The target is a YdhG-like domain-containing protein from Brevibacterium.

Target sequence: MTENKTQPTDADVADYLDSVTPEKRREDGIALDRIFREVTGEEPVMWGPSIVGYGRYHYRSPVNPRNHGEWPATGFSPRKSQLSLYGLKDLPEGAKLLPELGKYTEGAGCVYVRRLDNIDEAVLRRLIAIAAARPDDPEPNS

Starting minibinder sequence: DEKEEYYKKLLKALNKFFKEKAKKGLKEDFLDLQEEFEEKYKKEFSSKHSQLFMFTFRDVYNEYKAKQ

Modelled complex:
């Protein structure tokens, strides 16, 4: 079942990555999976139909604490024309390091990279490590 | 405060966006919807509050998806 809700699924990550087009996106996605696995020590989990996530944490909105749940600590999605990278700028240490990554753009909630060749892998690995070590958001006092 | 102002503007825009998408059945991929929203509102929402953006986007998407 390819559910559009962003929940963890049992879908086979390897099968998903093998299905990615075009070939260059597929190659970069497979390489990202290897890098994320090596840095995080986590097995990937599909979140919804297209996010490959590593680790998880409990998020809690700072402006609406009743908006909380599980989200991958870090991950990626191979998109039609680019790679989306998640978690890399969420913590202050990651945000400070991000400008050293290479050629990227920022979406409102993620980082976009057209090709892995456009970025510094050592910097990417450091950003992933920072993101993967994130703590759960604190519970509100009651 | 700045986060509350960002959230209120974002929530209003997301509800408008997803109301229109829901009229068409809301069949698009979650991340395609995010990219479309970002392109449409690229001058209004900075990357300064990425976690707040993603949490709010997910929350509103889930509300409209549940009504489908």
């Amino acid at each position: 079942m390819t559910e559009n809700k962003t929940q963890p699924t049992d879908a086979d990550v390897a099968d998903y990555l093998d299905s990615v087009t075009p070939e260059k996106r597929r190659e970069d996605g497979i390489a990202l999976d290897r890098i994320f696995r090596e840095v995080t020590g986590e097995e990937p989990v599909m979140w919804g139909p297209s996010i490959v996530g590593y680790g998880r944490y409990h998020y809690r909105s700072p402006v609406n604490p009743r908006n909380h749940g599980e989200w991958p600590a870090t991950g990626f999605s191979p998109r039609k024309s680019q790679l989306s990278l998640y978690g890399l700028k969420d913590l202050p240490e990651g945000a400070k390091l991000l400008p050293e990554l290479g050629k990227y753009t920022e979406g409102a909630g993620c980082v976009y990279v057209r090709r892995l060749d456009n970025i510094d892998e050592a910097v990417l690995r450091r950003l992933i490590a920072i993101a993967a070590a994130r703590p759960d958001d604190p519970e509100p006092n009651s | 405060d700045e986060k509350e102002e960002y959230y209120k503007k974002l929530l209003k825009a997301l509800n408008k966006f997803f109301k229109e998408k829901a009229k068409k059945g809301l069949k698009e991929d979650f991340l395609d919807l995010q990219e479309e929203f970002e392109e449409k509102y690229k001058k209004e929402f900075s990357s300064k509050h990425s976690q707040l953006f993603m949490f709010t986007f997910r929350d509103v998407y889930n509300e409209y998806k549940a009504k489908q």

Every structure and effect described here is a prediction, and none rests on a binding measurement.

Lysine in place of Phe55, in the binder's third helix, is expected to reduce affinity. Phenylalanine packs against target Tyr59, and lysine keeps that contact while also reaching target Trp71. Nearby, binder Asp59 loses touch with target Asn67. A charged, flexible side chain is probably a poor substitute for a hydrophobic one on this aromatic surface.

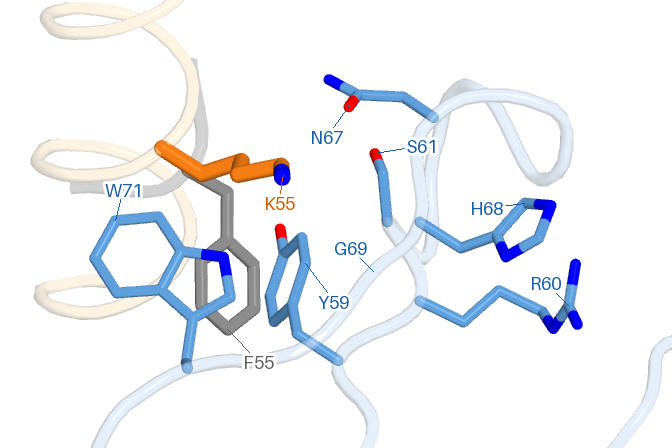
Lysine (orange) in place of binder Phe55 (gray), with target residues including Tyr59, Asn67 and Trp71 in blue. These views use one predicted model apiece and draw its polar contacts as dashes; the text goes by what most predictions agree on, which may be fewer bonds.

With tyrosine in place of Glu38, in the second helix, predicted affinity is essentially unchanged. Glutamate lies against target Gly107, Ala108 and Tyr112, hydrogen bonding to the Ala108 backbone and to Tyr112. Tyrosine retains only the packing on Gly107 and Ala108, and binder Ser47 and Ser50 also lose hydrogen bonds. The contacts do not explain why these losses are tolerated. The parent is kept.

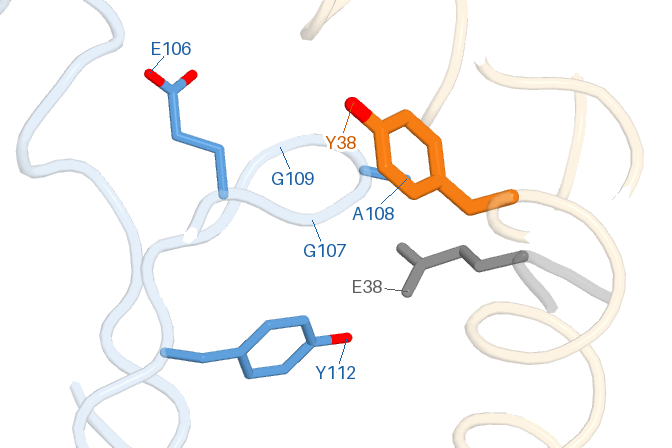
Tyrosine in place of binder Glu38, beside target Gly107, Ala108 and Tyr112.

Isoleucine in place of Glu35, also in the second helix, is expected to leave affinity about the same. The mutant gives up a salt bridge to target Arg79 but still packs against target Tyr112. The bridge may be dispensable because binder Asp29 and Asp32 already pair with that arginine. Glu35 stays.

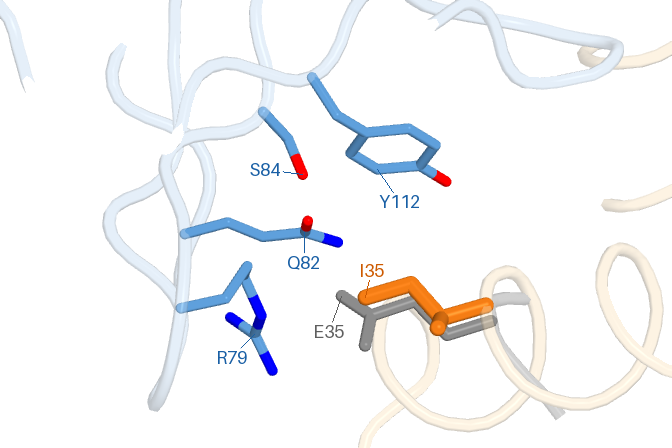
Isoleucine in place of binder Glu35, near target Arg79 and Tyr112.

Lysine in place of Arg58, in the third helix, is expected to enhance affinity. Arginine hydrogen bonds to target Thr6 and packs against it and Trp71. Lysine leaves Thr6, stays on Trp71, and both packs against and hydrogen bonds to target Tyr59. A less bulky side chain may fit more easily beside these rings. This mutant becomes the parent.

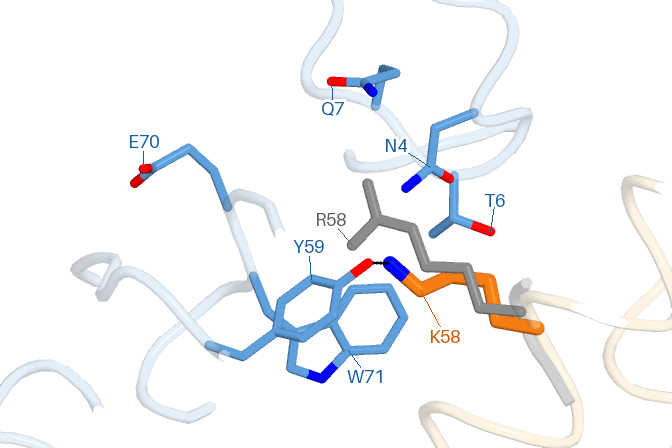
Lysine in place of binder Arg58, with target Thr6, Tyr59 and Trp71.

Little change in affinity is expected from lysine in place of Glu35. The salt bridge to target Arg79 disappears, and the lysine only grazes target Gln82 and Tyr112. Tolerance of even a charge reversal suggests that this position contributes little, and the replacement is not carried forward.

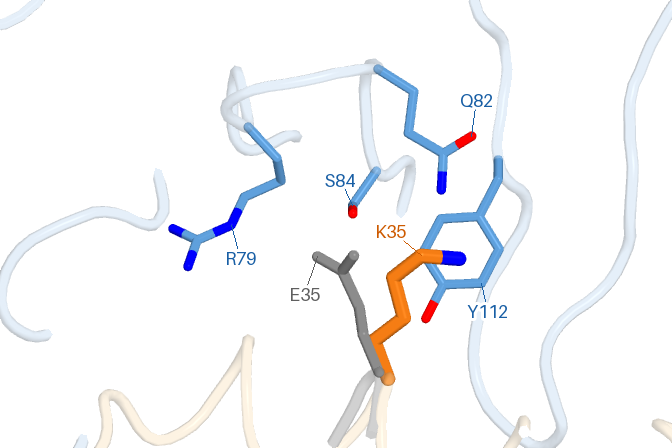
Lysine in place of binder Glu35, near target Arg79, Gln82 and Tyr112.

The mutant with proline in place of Leu31, near the start of the second helix, is expected to have enhanced affinity. Leucine packs against target Ile51, Arg79 and Tyr86, whereas proline keeps to Ile51 and Arg79. Binder Asp29 gains a hydrogen bond to target Ser50, and binder Glu35 loses its salt bridge. Proline is well accommodated in the first turn of a helix, where its compact, rigid ring may help set the preceding loop against the target. Pro31 joins Lys58 in the parent.

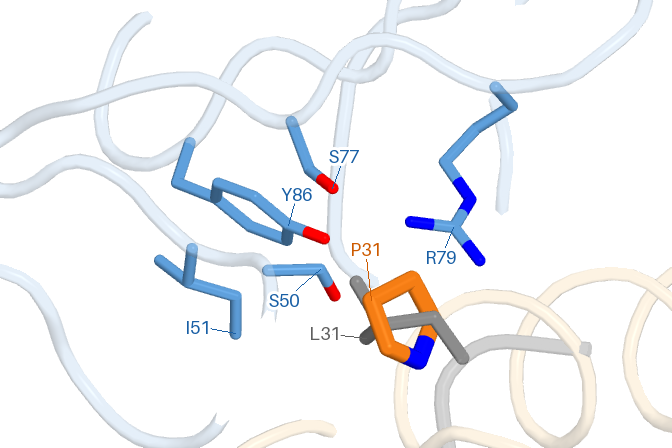
Proline in place of binder Leu31, with target Ser50, Ile51, Arg79 and Tyr86.

Phenylalanine in place of Gln51, in the third helix, is expected to reduce affinity sharply. Glutamine packs against target Asp90 and hydrogen bonds to its backbone and to target Arg134. The ring makes new contacts with target Tyr57, Tyr59 and Trp71 but can form neither bond. The added packing probably cannot repay the cost of covering charged groups without satisfying them.

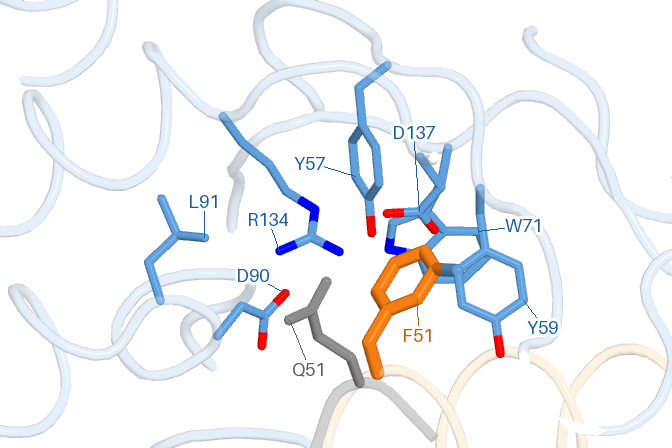
Phenylalanine in place of binder Gln51, among target Tyr57, Tyr59, Trp71, Asp90 and Arg134.

A large reduction in affinity is expected with phenylalanine in place of Tyr7, in the first helix. Both rings pack against target Val63, and they differ only by a hydroxyl. Elsewhere, binder Gln51 loses its bond to the target Asp90 backbone and binder Phe55 picks up target Tyr57. The hydroxyl appears to matter, although these contacts do not account for the size of the effect.

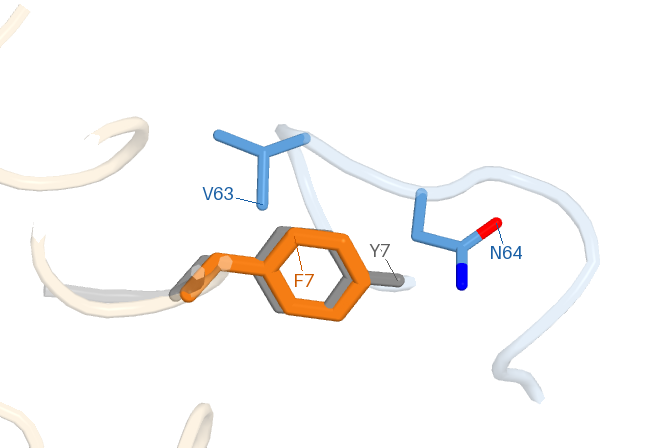
Phenylalanine in place of binder Tyr7, beside target Val63 and Asn64.

Tyrosine in place of Gln51 is expected to reduce affinity greatly. It packs against target Asp90 and hydrogen bonds to target Asp137, but the glutamine's bonds to the Asp90 backbone and Arg134 are gone. As with phenylalanine, binder Glu38 loses its packing on target Ala108. A hydroxyl does not rescue the ring, which suggests that the site needs a slim, flexible polar side chain.

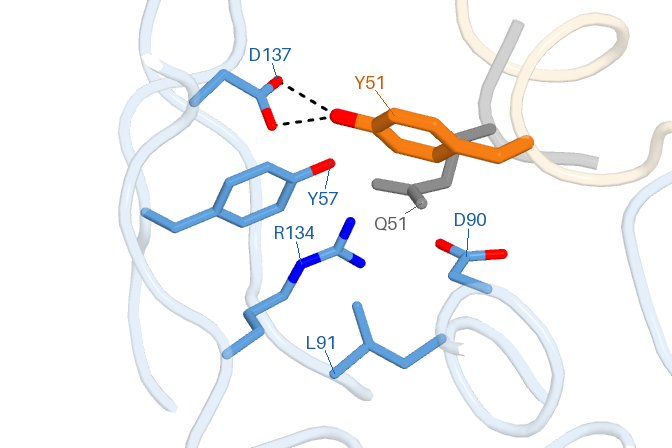
Tyrosine in place of binder Gln51, with target Asp90, Arg134 and Asp137.

Asparagine in place of Lys58 is expected to have little effect on affinity. In this parent, lysine packs against target Tyr59 and Trp71. Asparagine keeps Trp71 and exchanges Tyr59 for packing and a hydrogen bond with target Thr6, much like the original arginine. Neither positive charge nor the Tyr59 contact therefore seems essential, and lysine's advantage over arginine may lie in its smaller size. Lys58 is retained.

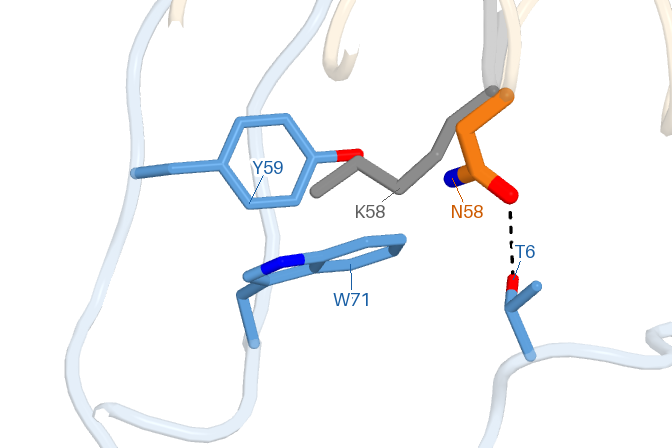
Asparagine in place of binder Lys58, near target Thr6, Tyr59 and Trp71.

With isoleucine in place of Phe55, affinity is expected to be enhanced. In the parent, phenylalanine packs against target Tyr59, Arg60 and Ser61, and its backbone hydrogen bonds to target Asn67. Isoleucine keeps all but the Arg60 contact. Binder Gln51 switches its hydrogen bonds from target Asp90 and Arg134 to Tyr57 and Asp137, and binder Tyr7 gains one to target Asn64. A smaller side chain that is still hydrophobic may let the neighboring residues settle better. This mutant is the new parent.

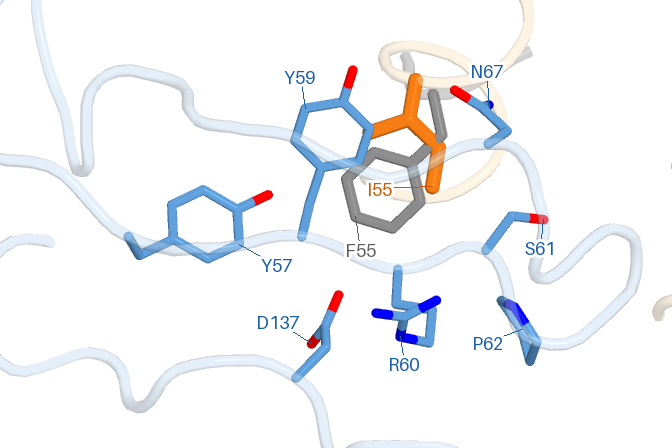
Isoleucine in place of binder Phe55, with target Tyr57, Tyr59, Arg60, Ser61 and Asn67.

Glutamine in place of Phe53, in the third helix, is expected to reduce affinity. The phenyl ring covers target Ala108 and Gly109, while glutamine reaches only Ala108. Binder Glu38 also loses its bond to the Gly109 backbone and its packing on target Tyr112. A broad nonpolar face likely suits these small loop residues and may support the binder side chains around them.

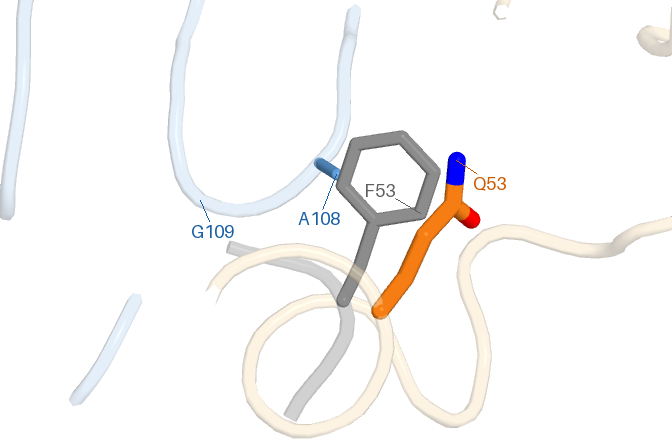
Glutamine in place of binder Phe53, against target Ala108 and Gly109.

The mutant carrying histidine in place of Ile55 is expected to have greatly reduced affinity. Histidine still packs against target Tyr59 and adds a hydrogen bond to target Tyr57, but the Ser61 contact and the backbone bond to Asn67 are lost. Together with the lysine result, this suggests that the position prefers a nonpolar side chain, even when a polar one finds a partner.

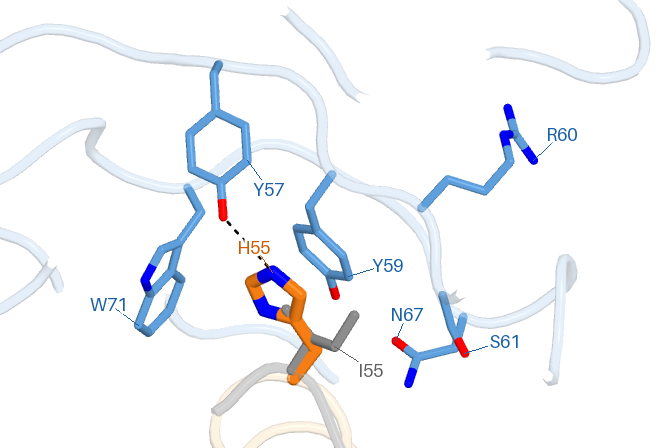
Histidine in place of binder Ile55, with target Tyr57, Tyr59, Ser61 and Asn67.

Reduced affinity is expected from tyrosine in place of the binder's Ser50, in the third helix. Serine sits against target Lys89 and Gly109 and hydrogen bonds to target Asp90. Tyrosine keeps the packing and extends it to target Cys110, but forfeits the bond. The small hydroxyl-bearing residue probably fits this close approach better than a bulky ring.

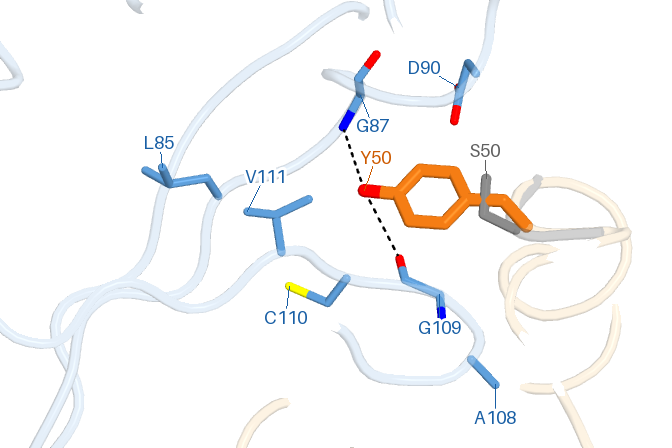
Tyrosine in place of binder Ser50, near target Asp90, Gly109 and Cys110.

Phenylalanine in place of Glu38 is expected to reduce affinity. In this parent, glutamate hydrogen bonds to target Tyr112 and to the backbone of both Ala108 and Gly109. The ring lies along target Glu106, Gly107 and Ala108 with none of these bonds, and binder Tyr7 loses its bond to target Asn64. Lost polar contacts are a plausible cause, though only a partial explanation, since tyrosine was tolerated without them in an earlier parent.

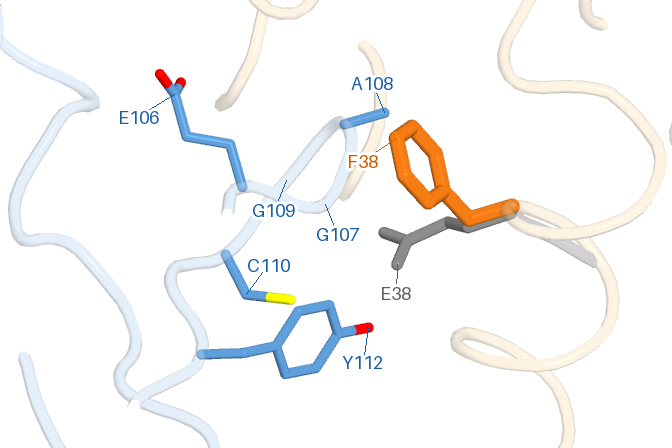
Phenylalanine in place of binder Glu38, along target Glu106 to Gly109 and Tyr112.

Glutamate in place of Pro31 is expected to reduce affinity severely. Like proline, it packs against target Ile51 and Arg79, and it adds hydrogen bonds to target Ser50 and the Ile51 backbone. Binder Asp29, however, loses its own bond to that serine. The replacement removes proline's rigidity and places another carboxylate near binder Asp29 and Asp32, against a hydrophobic side chain. These costs may outweigh the new bonds.

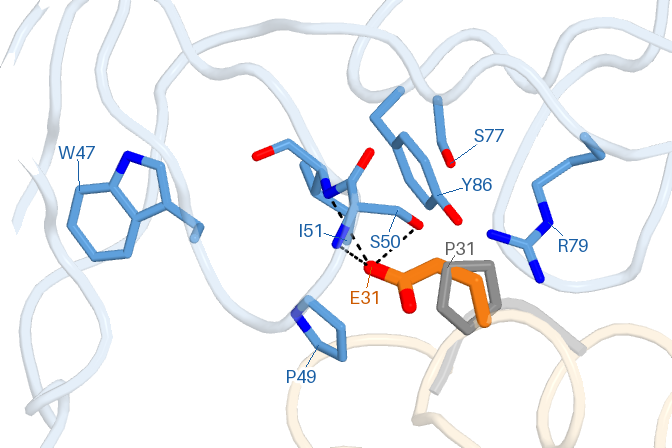
Glutamate in place of binder Pro31, with target Ser50, Ile51 and Arg79.

With valine in place of Glu38, affinity is expected to be reduced. Valine touches only target Gly107, losing the packing and hydrogen bonds at Ala108 and Tyr112 as well as the bond to the Gly109 backbone. It seems too short to span this surface and offers no polar group in compensation.

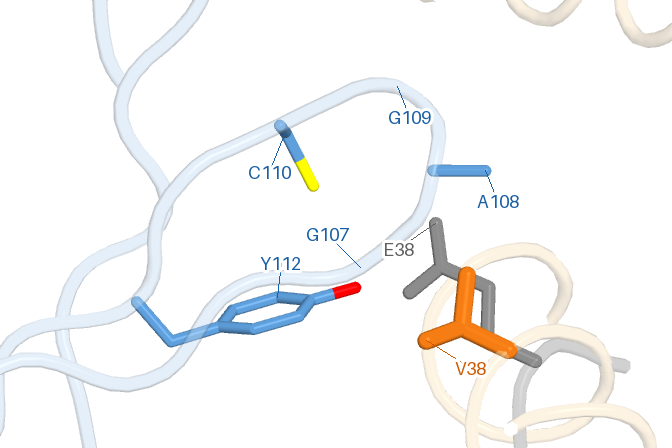
Valine in place of binder Glu38, near target Gly107, Ala108 and Tyr112.

Arginine in place of Glu38 is expected to reduce affinity drastically. It packs against target Glu106, Gly107 and Tyr112 and hydrogen bonds to the Glu106 backbone, but all of glutamate's bonds are lost. Binder Ser47 and Tyr7 also lose their bonds to target Glu106 and Asn64, respectively. A loop that presumably offers backbone NH groups to a carboxylate would be poorly matched by a positively charged donor.

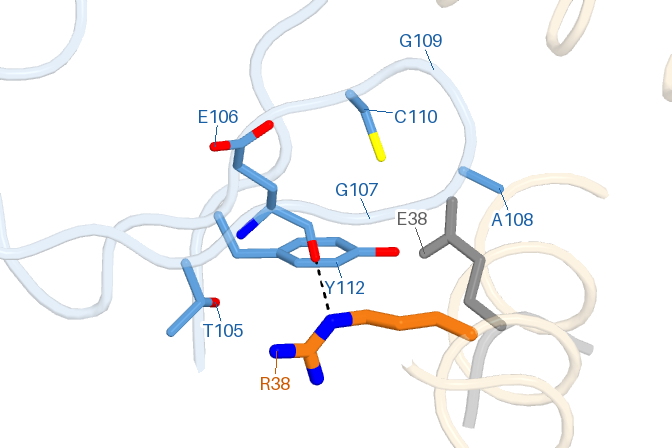
Arginine in place of binder Glu38, with target Glu106 to Gly109 and Tyr112.

The best design overall carries proline in place of Leu31, isoleucine in place of Phe55 and lysine in place of Arg58. Its predicted affinity is far higher than that of the starting design, and its interface is modelled with confidence.

Final sequence: DEKEEYYKKLLKALNKFFKEKAKKGLKEDFPDLQEEFEEKYKKEFSSKHSQLFMITFKDVYNEYKAKQ

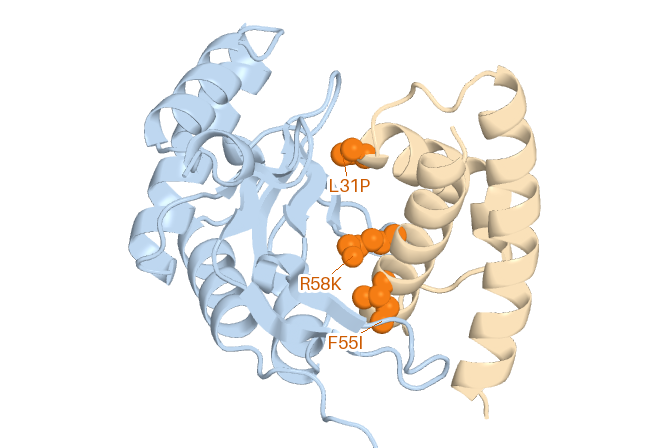
The final complex, with the target in pale blue, the binder in pale orange and the side chains that differ from the start as orange spheres.

Against this target, the predictions favor compact nonpolar side chains at two binder positions: proline at 31, against target Ile51 and Arg79, and isoleucine at 55, against target Tyr59 and Ser61. They also favor keeping binder Phe53 over target Ala108 and Gly109, and binder Tyr7, with its hydroxyl, beside target Val63 and Asn64.

The preferred polar contacts come from binder Glu38 at the target's Gly107 to Gly109 loop and Tyr112, binder Ser50 at target Asp90, and binder Gln51 among target Tyr57, Asp90 and Asp137. Binder Asp29 and Asp32 pair with target Arg79, although neither was varied. Position 58 does well with lysine or asparagine beside target Trp71, and position 35 tolerates acidic, basic or aliphatic residues.

The predictions disfavor aromatic rings at binder positions 50 and 51, glutamate at 31, glutamine at 53, lysine or histidine at 55, and phenylalanine, valine or especially arginine at 38. Added packing or a new hydrogen bond does not reliably raise predicted affinity when the side chain's size or polarity is mismatched to its site.